The target was a bacterial FeS-binding protein, possibly just one domain of it. Its binding site combined an acidic helix face, a partly hydrophobic patch on the neighbouring strands, and an adjoining loop. The binder was a nanobody of 118 residues. All the structures and binding outcomes here were computer predictions, with no experimental measurement behind them.

The target sequence was: MSNVRIHLTFPDIESRKPVIYEMGKTYNVITNIRRADMTEKTGWMDLEISGSDVDIDKAIDYLKNKKIMVSPIEGDVIE

The starting nanobody was: QVQLVESGGGLVQAGGSLRLSCAASRSDILFWRMGWYRQAPGKQRELVADIRITGSANYADSVKGRFTIARDNAKNTAYLQMNSLKPEDTAVYYCNARSSSSPENQLWGQGTQVTVSS

Numbering runs sequentially along each chain, without an antibody scheme, and every mutation is in the nanobody. The target's helix contributed D53, I56, D57, I60, D61 and K64, its strands S2, N3, V4, I6, V70 and S71, and its loop P72 through G75.

In the starting model, the nanobody's CDR1 set F31 against target I6, I60, V70, S71 and P72. CDR2 gathered around target D53 and D57, CDR3 hydrogen-bonded to D57 and D61, and part of the framework ran alongside the target's C-terminal tail. Each variant was made from, and compared with, the best design so far, the incumbent.

The first variant combined W to R at position 32 in CDR1 with R to H at position 52 in CDR2, and the modelled interface improved greatly. W32 had only grazed target K64, and R32 found no steady partner. R52 had rested against target D53 and formed a salt bridge with D57, whereas H52 lay against both aspartates and hydrogen-bonded to each. A compact polar ring may suit that acidic pair, though the two mutations shared the credit. Nanobody S56 also gained a hydrogen bond to target S2, while L30 lost its backbone bond to K64. This became the incumbent.

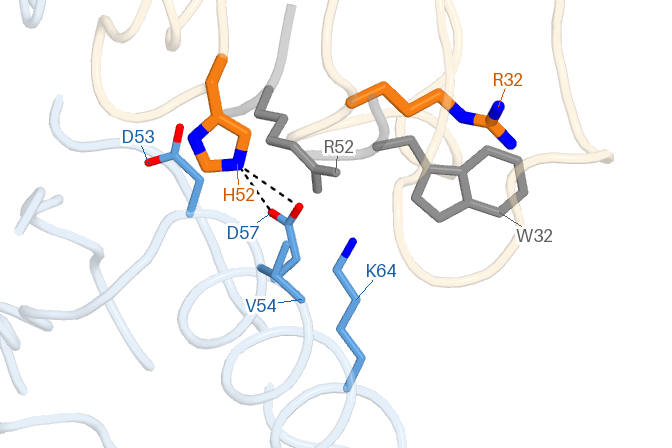
W to R at position 32 and R to H at position 52 near target D53, D57 and K64, with old side chains gray, new ones orange and target residues blue. Each close-up shows one of several predicted models, with close polar atoms joined by dashes; the text follows the consensus of the predictions, so the two can differ.

With G to A at position 55 in CDR2 and S to V at position 100 in CDR3, the modelled interface deteriorated sharply. A55 made fuller contact with target I78 than glycine had, but V100 merely leaned against D57, where serine had formed a hydrogen bond. Nanobody N73 also lost its backbone pairing with target D76. Putting hydrocarbon beside a carboxylate in place of a hydroxyl was plausibly part of the cost.

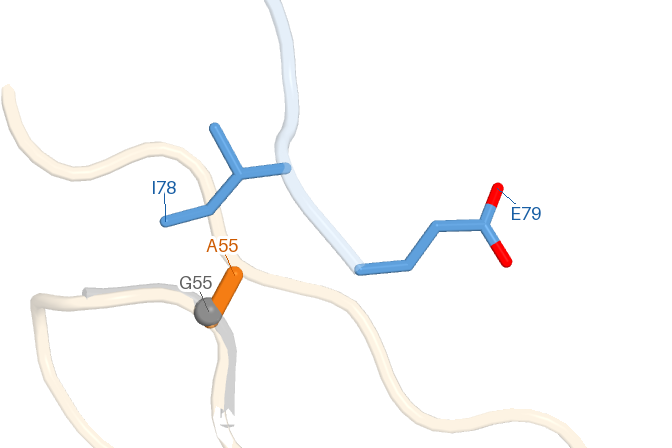
G to A at position 55 beside target I78 and E79.

Pairing I to F at position 51 with G to D at position 55, both in CDR2, also made the modelled interface much worse. I51 had rested on target E79, and G55 had skimmed I78 and E79. The variant could not be placed reliably, so its contacts were unknown. An aspartate might have been repelled by the acidic tail, or the larger ring might have been hard to accommodate.

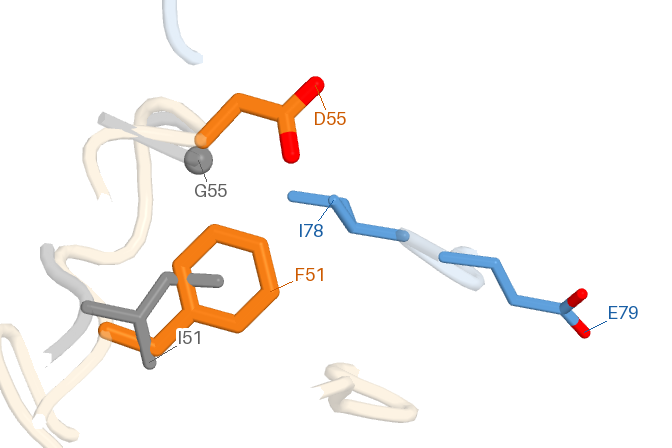
I to F at position 51 and G to D at position 55 near target I78 and E79.

Next came F to V at position 31 in CDR1 and H to K at position 52. The modelled interface deteriorated badly, leaving no dependable binding geometry. F31 had covered target I6, I60, V70 and S71, a spread that valine would struggle to match. Lysine offered a positive charge for D53 and D57, but not the ring that had fitted against them. Either loss could have been responsible.

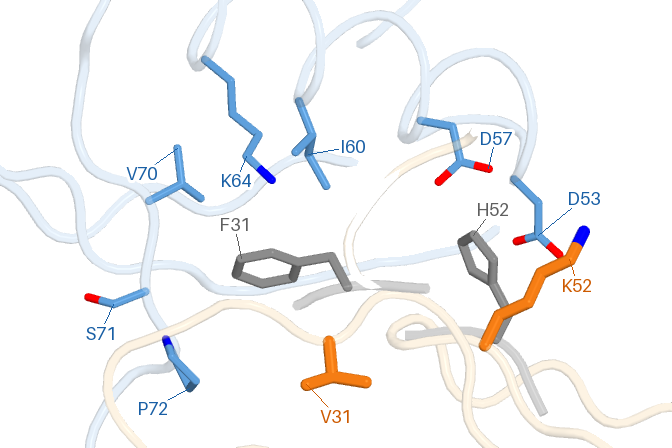
F to V at position 31 and H to K at position 52, with target D53, D57, I60, V70 and S71.

A single mutation, S to Y at position 100, improved the modelled interface. Serine had offered only a hydrogen bond to target D57. Tyrosine kept a bond to that residue while also lying against D57, I60 and K64, so the gain probably came from covering more of the helix without giving up the polar link. Elsewhere, nanobody R32 reached target D57 and L30 reached S71, although S56 lost its bond to S2. The Y100 variant took over as incumbent.

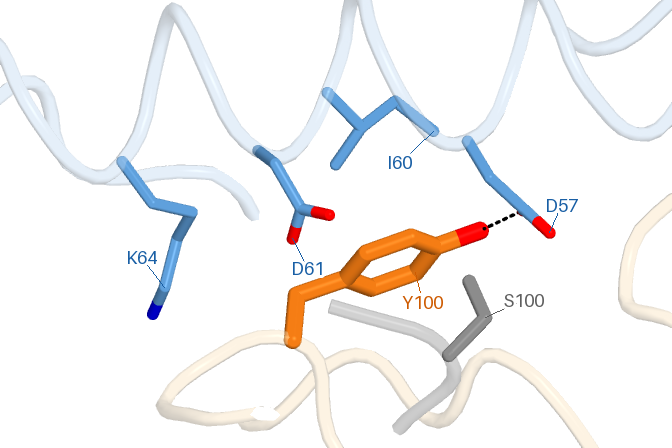
S to Y at position 100 by target D57, I60, D61 and K64, with the old binder laid onto the new pose.

After L to N at position 30 in CDR1 and S to E at position 56 in CDR2, the modelled interface deteriorated heavily and the nanobody's placement became uncertain. L30 had nestled against target I6, S71 and P72, and S56 had hydrogen-bonded to D53. Both replacements looked chemically mismatched: a polar amide on a largely greasy patch, and a carboxylate facing another carboxylate.

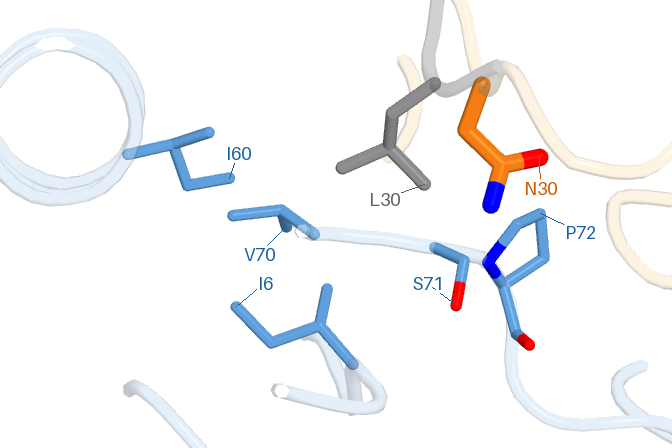
L to N at position 30 near target I6, S71 and P72, with the variant laid onto the earlier design's pose.

R to K at position 32, together with I to W at position 51, left the modelled interface far poorer. K32 kept the charge but only brushed target D57, which arginine had lain against. W51, for all its bulk, just skimmed I78, much as isoleucine had skimmed the tail. Nanobody N73 gained contact with target D76 and S101 a backbone hydrogen bond to D61, so the contacts did not readily explain so large a decline.

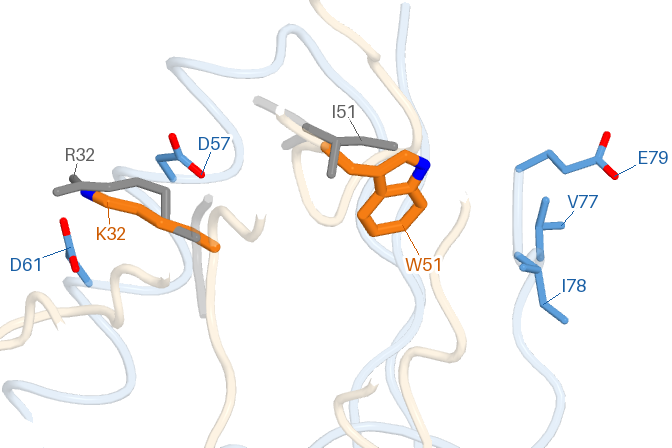
R to K at position 32 and I to W at position 51, with target D57, I78 and E79.

H to R at position 52 restored the starting residue there, and the modelled interface deteriorated steeply. Arginine still touched target D53 and re-formed its salt bridge with D57, but histidine's close fit against D57 was gone, as was nanobody R32's contact with it. This isolated the preference for H52 in this background. Its compact ring may have left room for neighbours to share D57, an arrangement apparently worth more than the salt bridge.

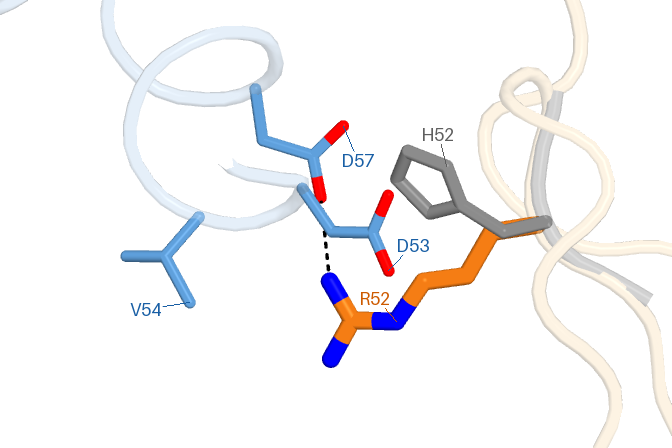
H to R at position 52 facing target D53, V54 and D57.

When L to Y at position 30 was combined with G to D at position 55, the modelled interface worsened greatly and no trustworthy complex emerged. Tyrosine may have been too bulky for leucine's place against target I6, S71 and P72. However, the new aspartate near target E79 had already appeared in an unfavourable pair, so the ring could not be blamed alone.

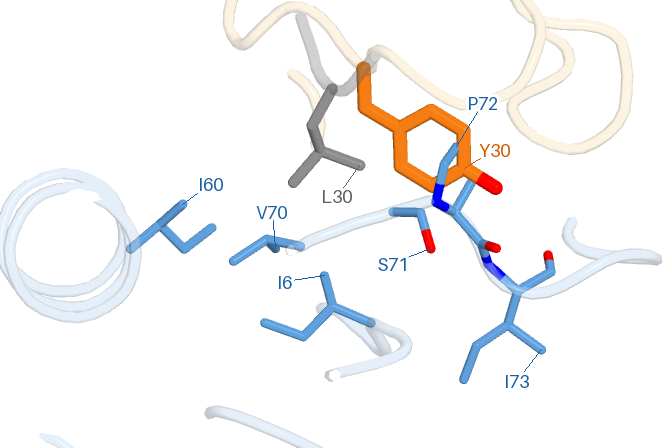
L to Y at position 30 near target I6, S71 and P72, with the variant laid onto the earlier design's pose.

The variant with L to R at position 30 and Y to L at position 100 showed another large deterioration in the modelled interface. Its binding mode was unresolved, so any explanation was inference. Arginine brought a charge to the mostly nonpolar surface around target I6 and P72, while leucine lacked both the hydroxyl and the broad ring of Y100, which had bonded to D57 and stretched along the helix.

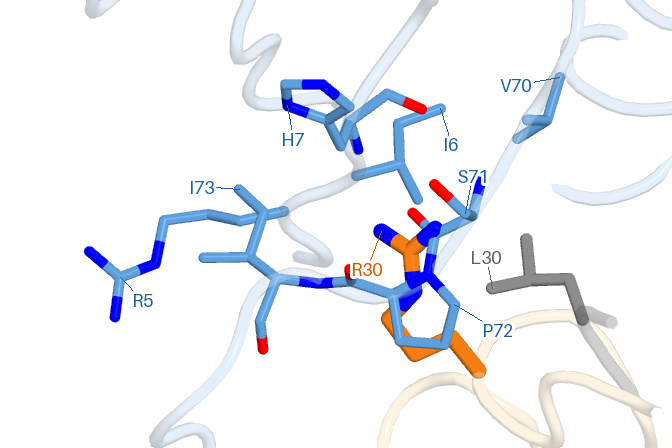
L to R at position 30 near target I6, V70, S71 and P72, with the variant laid onto the earlier design's pose.

I to F at position 51 and I to F at position 53, both in CDR2, made the modelled interface deteriorate markedly. I51 had been marginal to the target's tail, while I53 had sat against target V4. No reliable docking was obtained with the phenylalanines. Since both positions stayed hydrophobic, size or shape was the likelier problem, whether at the interface or within the nanobody.

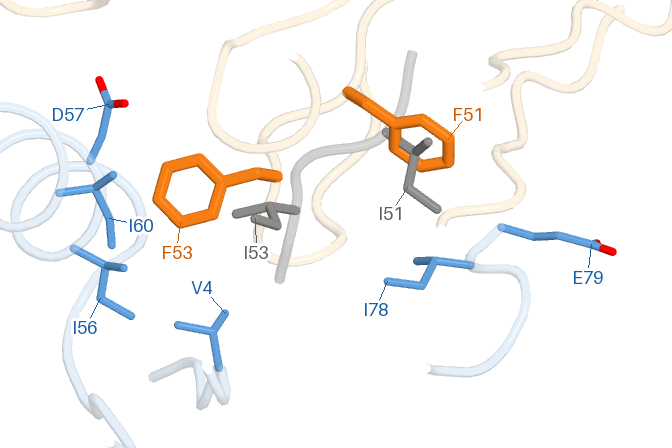
I to F at positions 51 and 53, with target V4, I56, I78 and E79.

Changing I to G at position 29 in CDR1 and T to A at position 54 in CDR2 caused the modelled interface to deteriorate severely, with no well-defined pose. I29 had only just reached target P72, though glycine could have loosened the loop. T54 had fitted among target S2, D53 and I56 and hydrogen-bonded to D53. Alanine could not reproduce that mix of a branched shape and a hydroxyl.

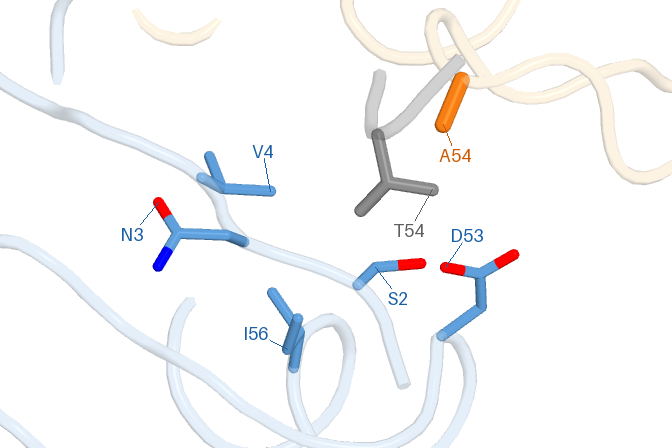
T to A at position 54 among target S2, D53 and I56.

H to R at position 52, this time with Y to P at position 100, gave a much poorer modelled interface and an uncertain placement. Both original residues had hydrogen-bonded to target D57 and lain against it. The arginine was already unfavourable alone, so proline's share was unclear, although it could donate no hydrogen bond and might have distorted CDR3.

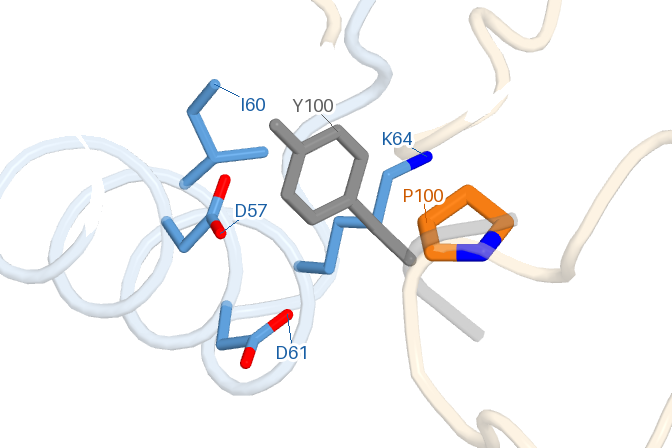
Y to P at position 100 beside target D57, I60, D61 and K64.

With D to S at position 28 and L to Y at position 30, both in CDR1, the modelled interface again deteriorated by a wide margin and gave no credible pose. D28 had been peripheral to target V70, S71 and P72, whereas L30 had fitted against I6, S71 and P72. A second poor result with Y30 added to the suspicion that leucine suited this patch better, without isolating the cause.

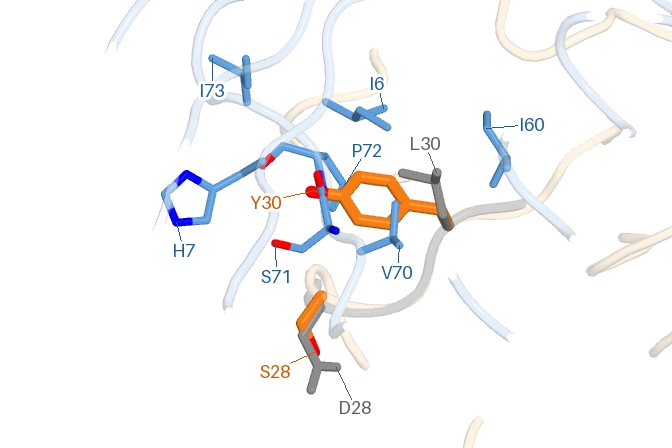
D to S at position 28 and L to Y at position 30 near target I6, V70, S71 and P72, with the variant laid onto the earlier design's pose.

R to L at position 98 and S to L at position 99, both in CDR3, improved the modelled interface. Neither position had a steady target contact before or after, so direct contacts did not explain the gain. Nearby S101 acquired a backbone hydrogen bond to target D61, but that bond had also appeared in the much poorer variant carrying K32 and W51. The leucines may have helped indirectly by shaping CDR3, and both were carried forward in the new incumbent.

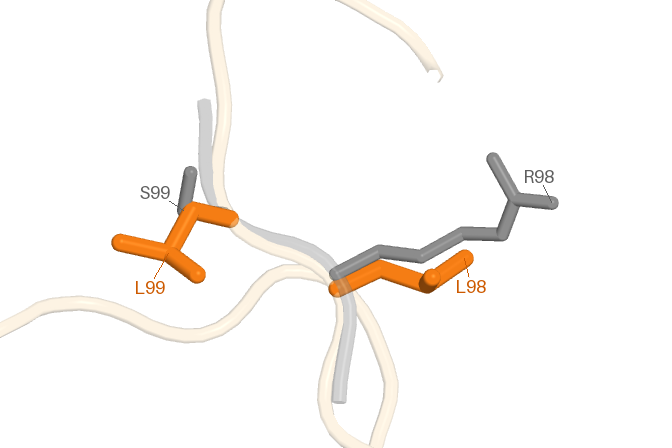
R to L at position 98 and S to L at position 99, with no target residue close enough to be drawn.

S to N at position 56, along with P to R at position 103 in CDR3, left the modelled interface essentially unchanged. N56 kept serine's hydrogen bond to target D53 and added one to S2. Position 103 had no lasting target contact with either residue, and nanobody Y100 lost a contact with target D61. The incumbent stayed.

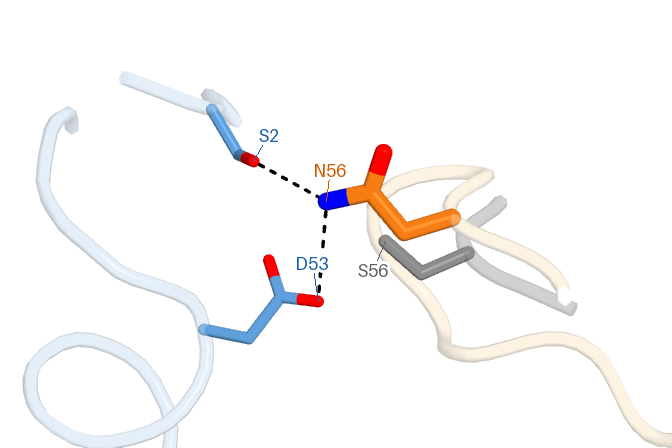
S to N at position 56 beside target S2 and D53.

For T to K at position 54 with Y to F at position 100, the modelled interface deteriorated greatly, and the complex could not be predicted with confidence. Each mutation removed a hydroxyl from a residue bonded to a target aspartate, D53 for T54 and D57 for Y100. Phenylalanine preserved the ring, but lysine may have been too long for threonine's niche by target S2 and I56, so the value of the tyrosine hydroxyl remained unsettled.

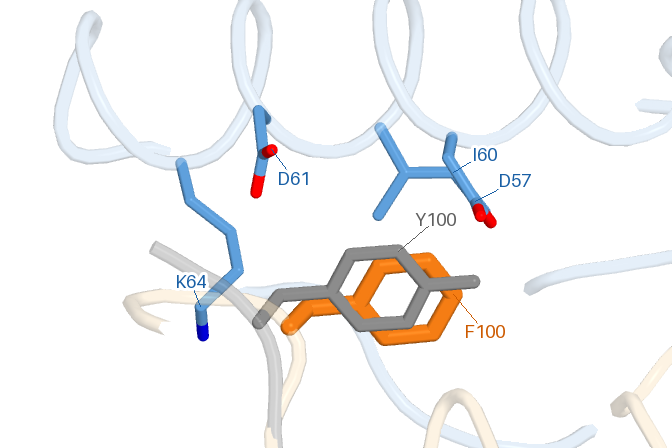
Y to F at position 100 by target D57, I60, D61 and K64, with the variant laid onto the earlier design's pose.

On its own, S to N at position 56 made no appreciable difference to the modelled interface. Asparagine hydrogen-bonded to target S2 as well as D53 and sat more fully against D53 than serine had. Either small, neutral polar residue seemed adequate here, and the incumbent kept its serine.

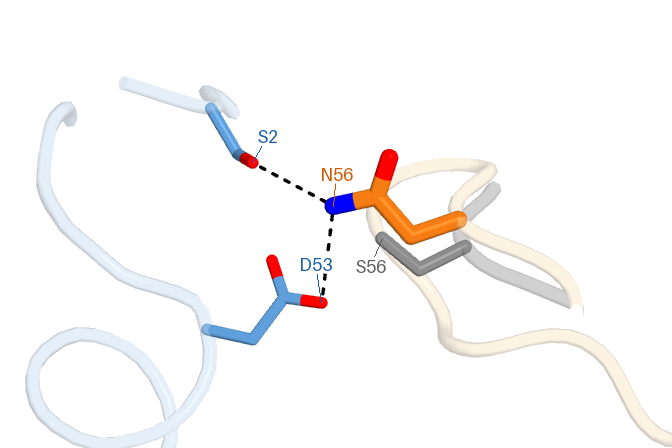
S to N at position 56, with target S2 and D53.

Y to K at position 100 and S to H at position 101 produced a large deterioration in the modelled interface, with no reliable pose. Y100 had spanned target D57, I60, D61 and K64, and S101 had bonded through its backbone to D61. Lysine matched the aspartates in charge but lacked the ring's broad surface and might have been repelled by K64, while histidine may have crowded the loop.

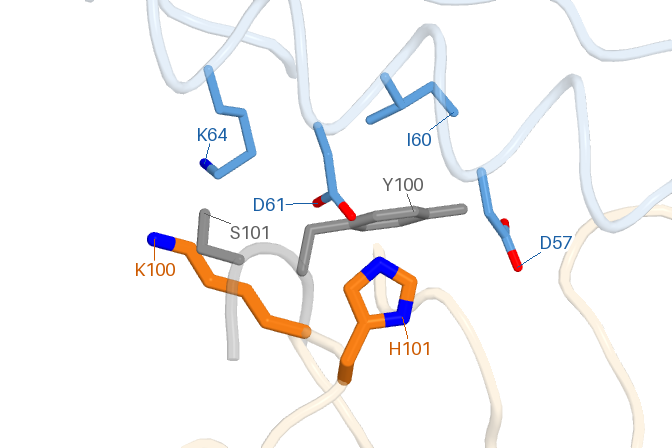
Y to K at position 100 and S to H at position 101 near target D57, I60, D61 and K64, with the variant laid onto the earlier design's pose.

The best design overall carried R32, H52, L98, L99 and Y100. Its modelled interface was greatly improved over the start and was predicted with confidence.

Its sequence was: QVQLVESGGGLVQAGGSLRLSCAASRSDILFRRMGWYRQAPGKQRELVADIHITGSANYADSVKGRFTIARDNAKNTAYLQMNSLKPEDTAVYYCNALLYSSPENQLWGQGTQVTVSS

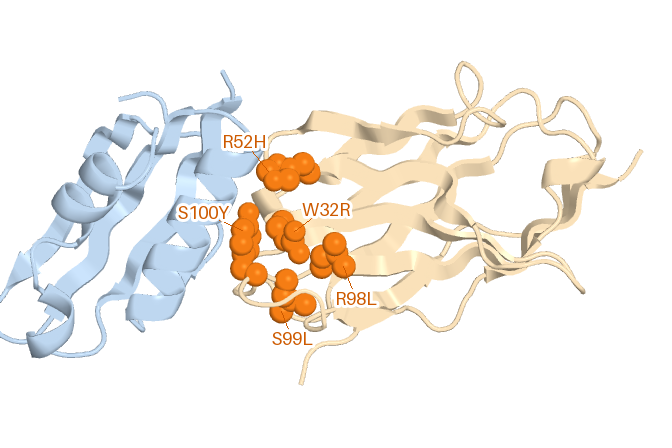
The whole final complex, with the target pale blue, the nanobody pale orange and the side chains that differ from the start as orange spheres.

Taken together, the predictions favoured shaped hydrogen-bonding side chains against the target's acidic helix. The clearest cases were nanobody H52, against target D53 and D57, and Y100, bonded to D57 and lying across I60, D61 and K64. Around them, T54 and a small neutral polar residue at position 56, serine or asparagine, served target D53, while R32 touched D57 and the S101 backbone bonded to D61. The more hydrophobic side of the site was met by aliphatic residues, with nanobody L30 over target I6, I60, V70, S71 and P72, and I53 against V4. Leucines at positions 98 and 99 helped as a pair without steadily touching the target.

The firmest thing to avoid was arginine at position 52, despite its salt bridge. Other warnings came only from paired mutations and were less certain: acidic residues at 55 or 56, aromatics at 51 or 53, polar or bulky residues at 30, and replacing F31, T54 or Y100. Across these predictions, fit and hydrogen bonding appeared to count for more than simply adding positive charge to face an acidic surface.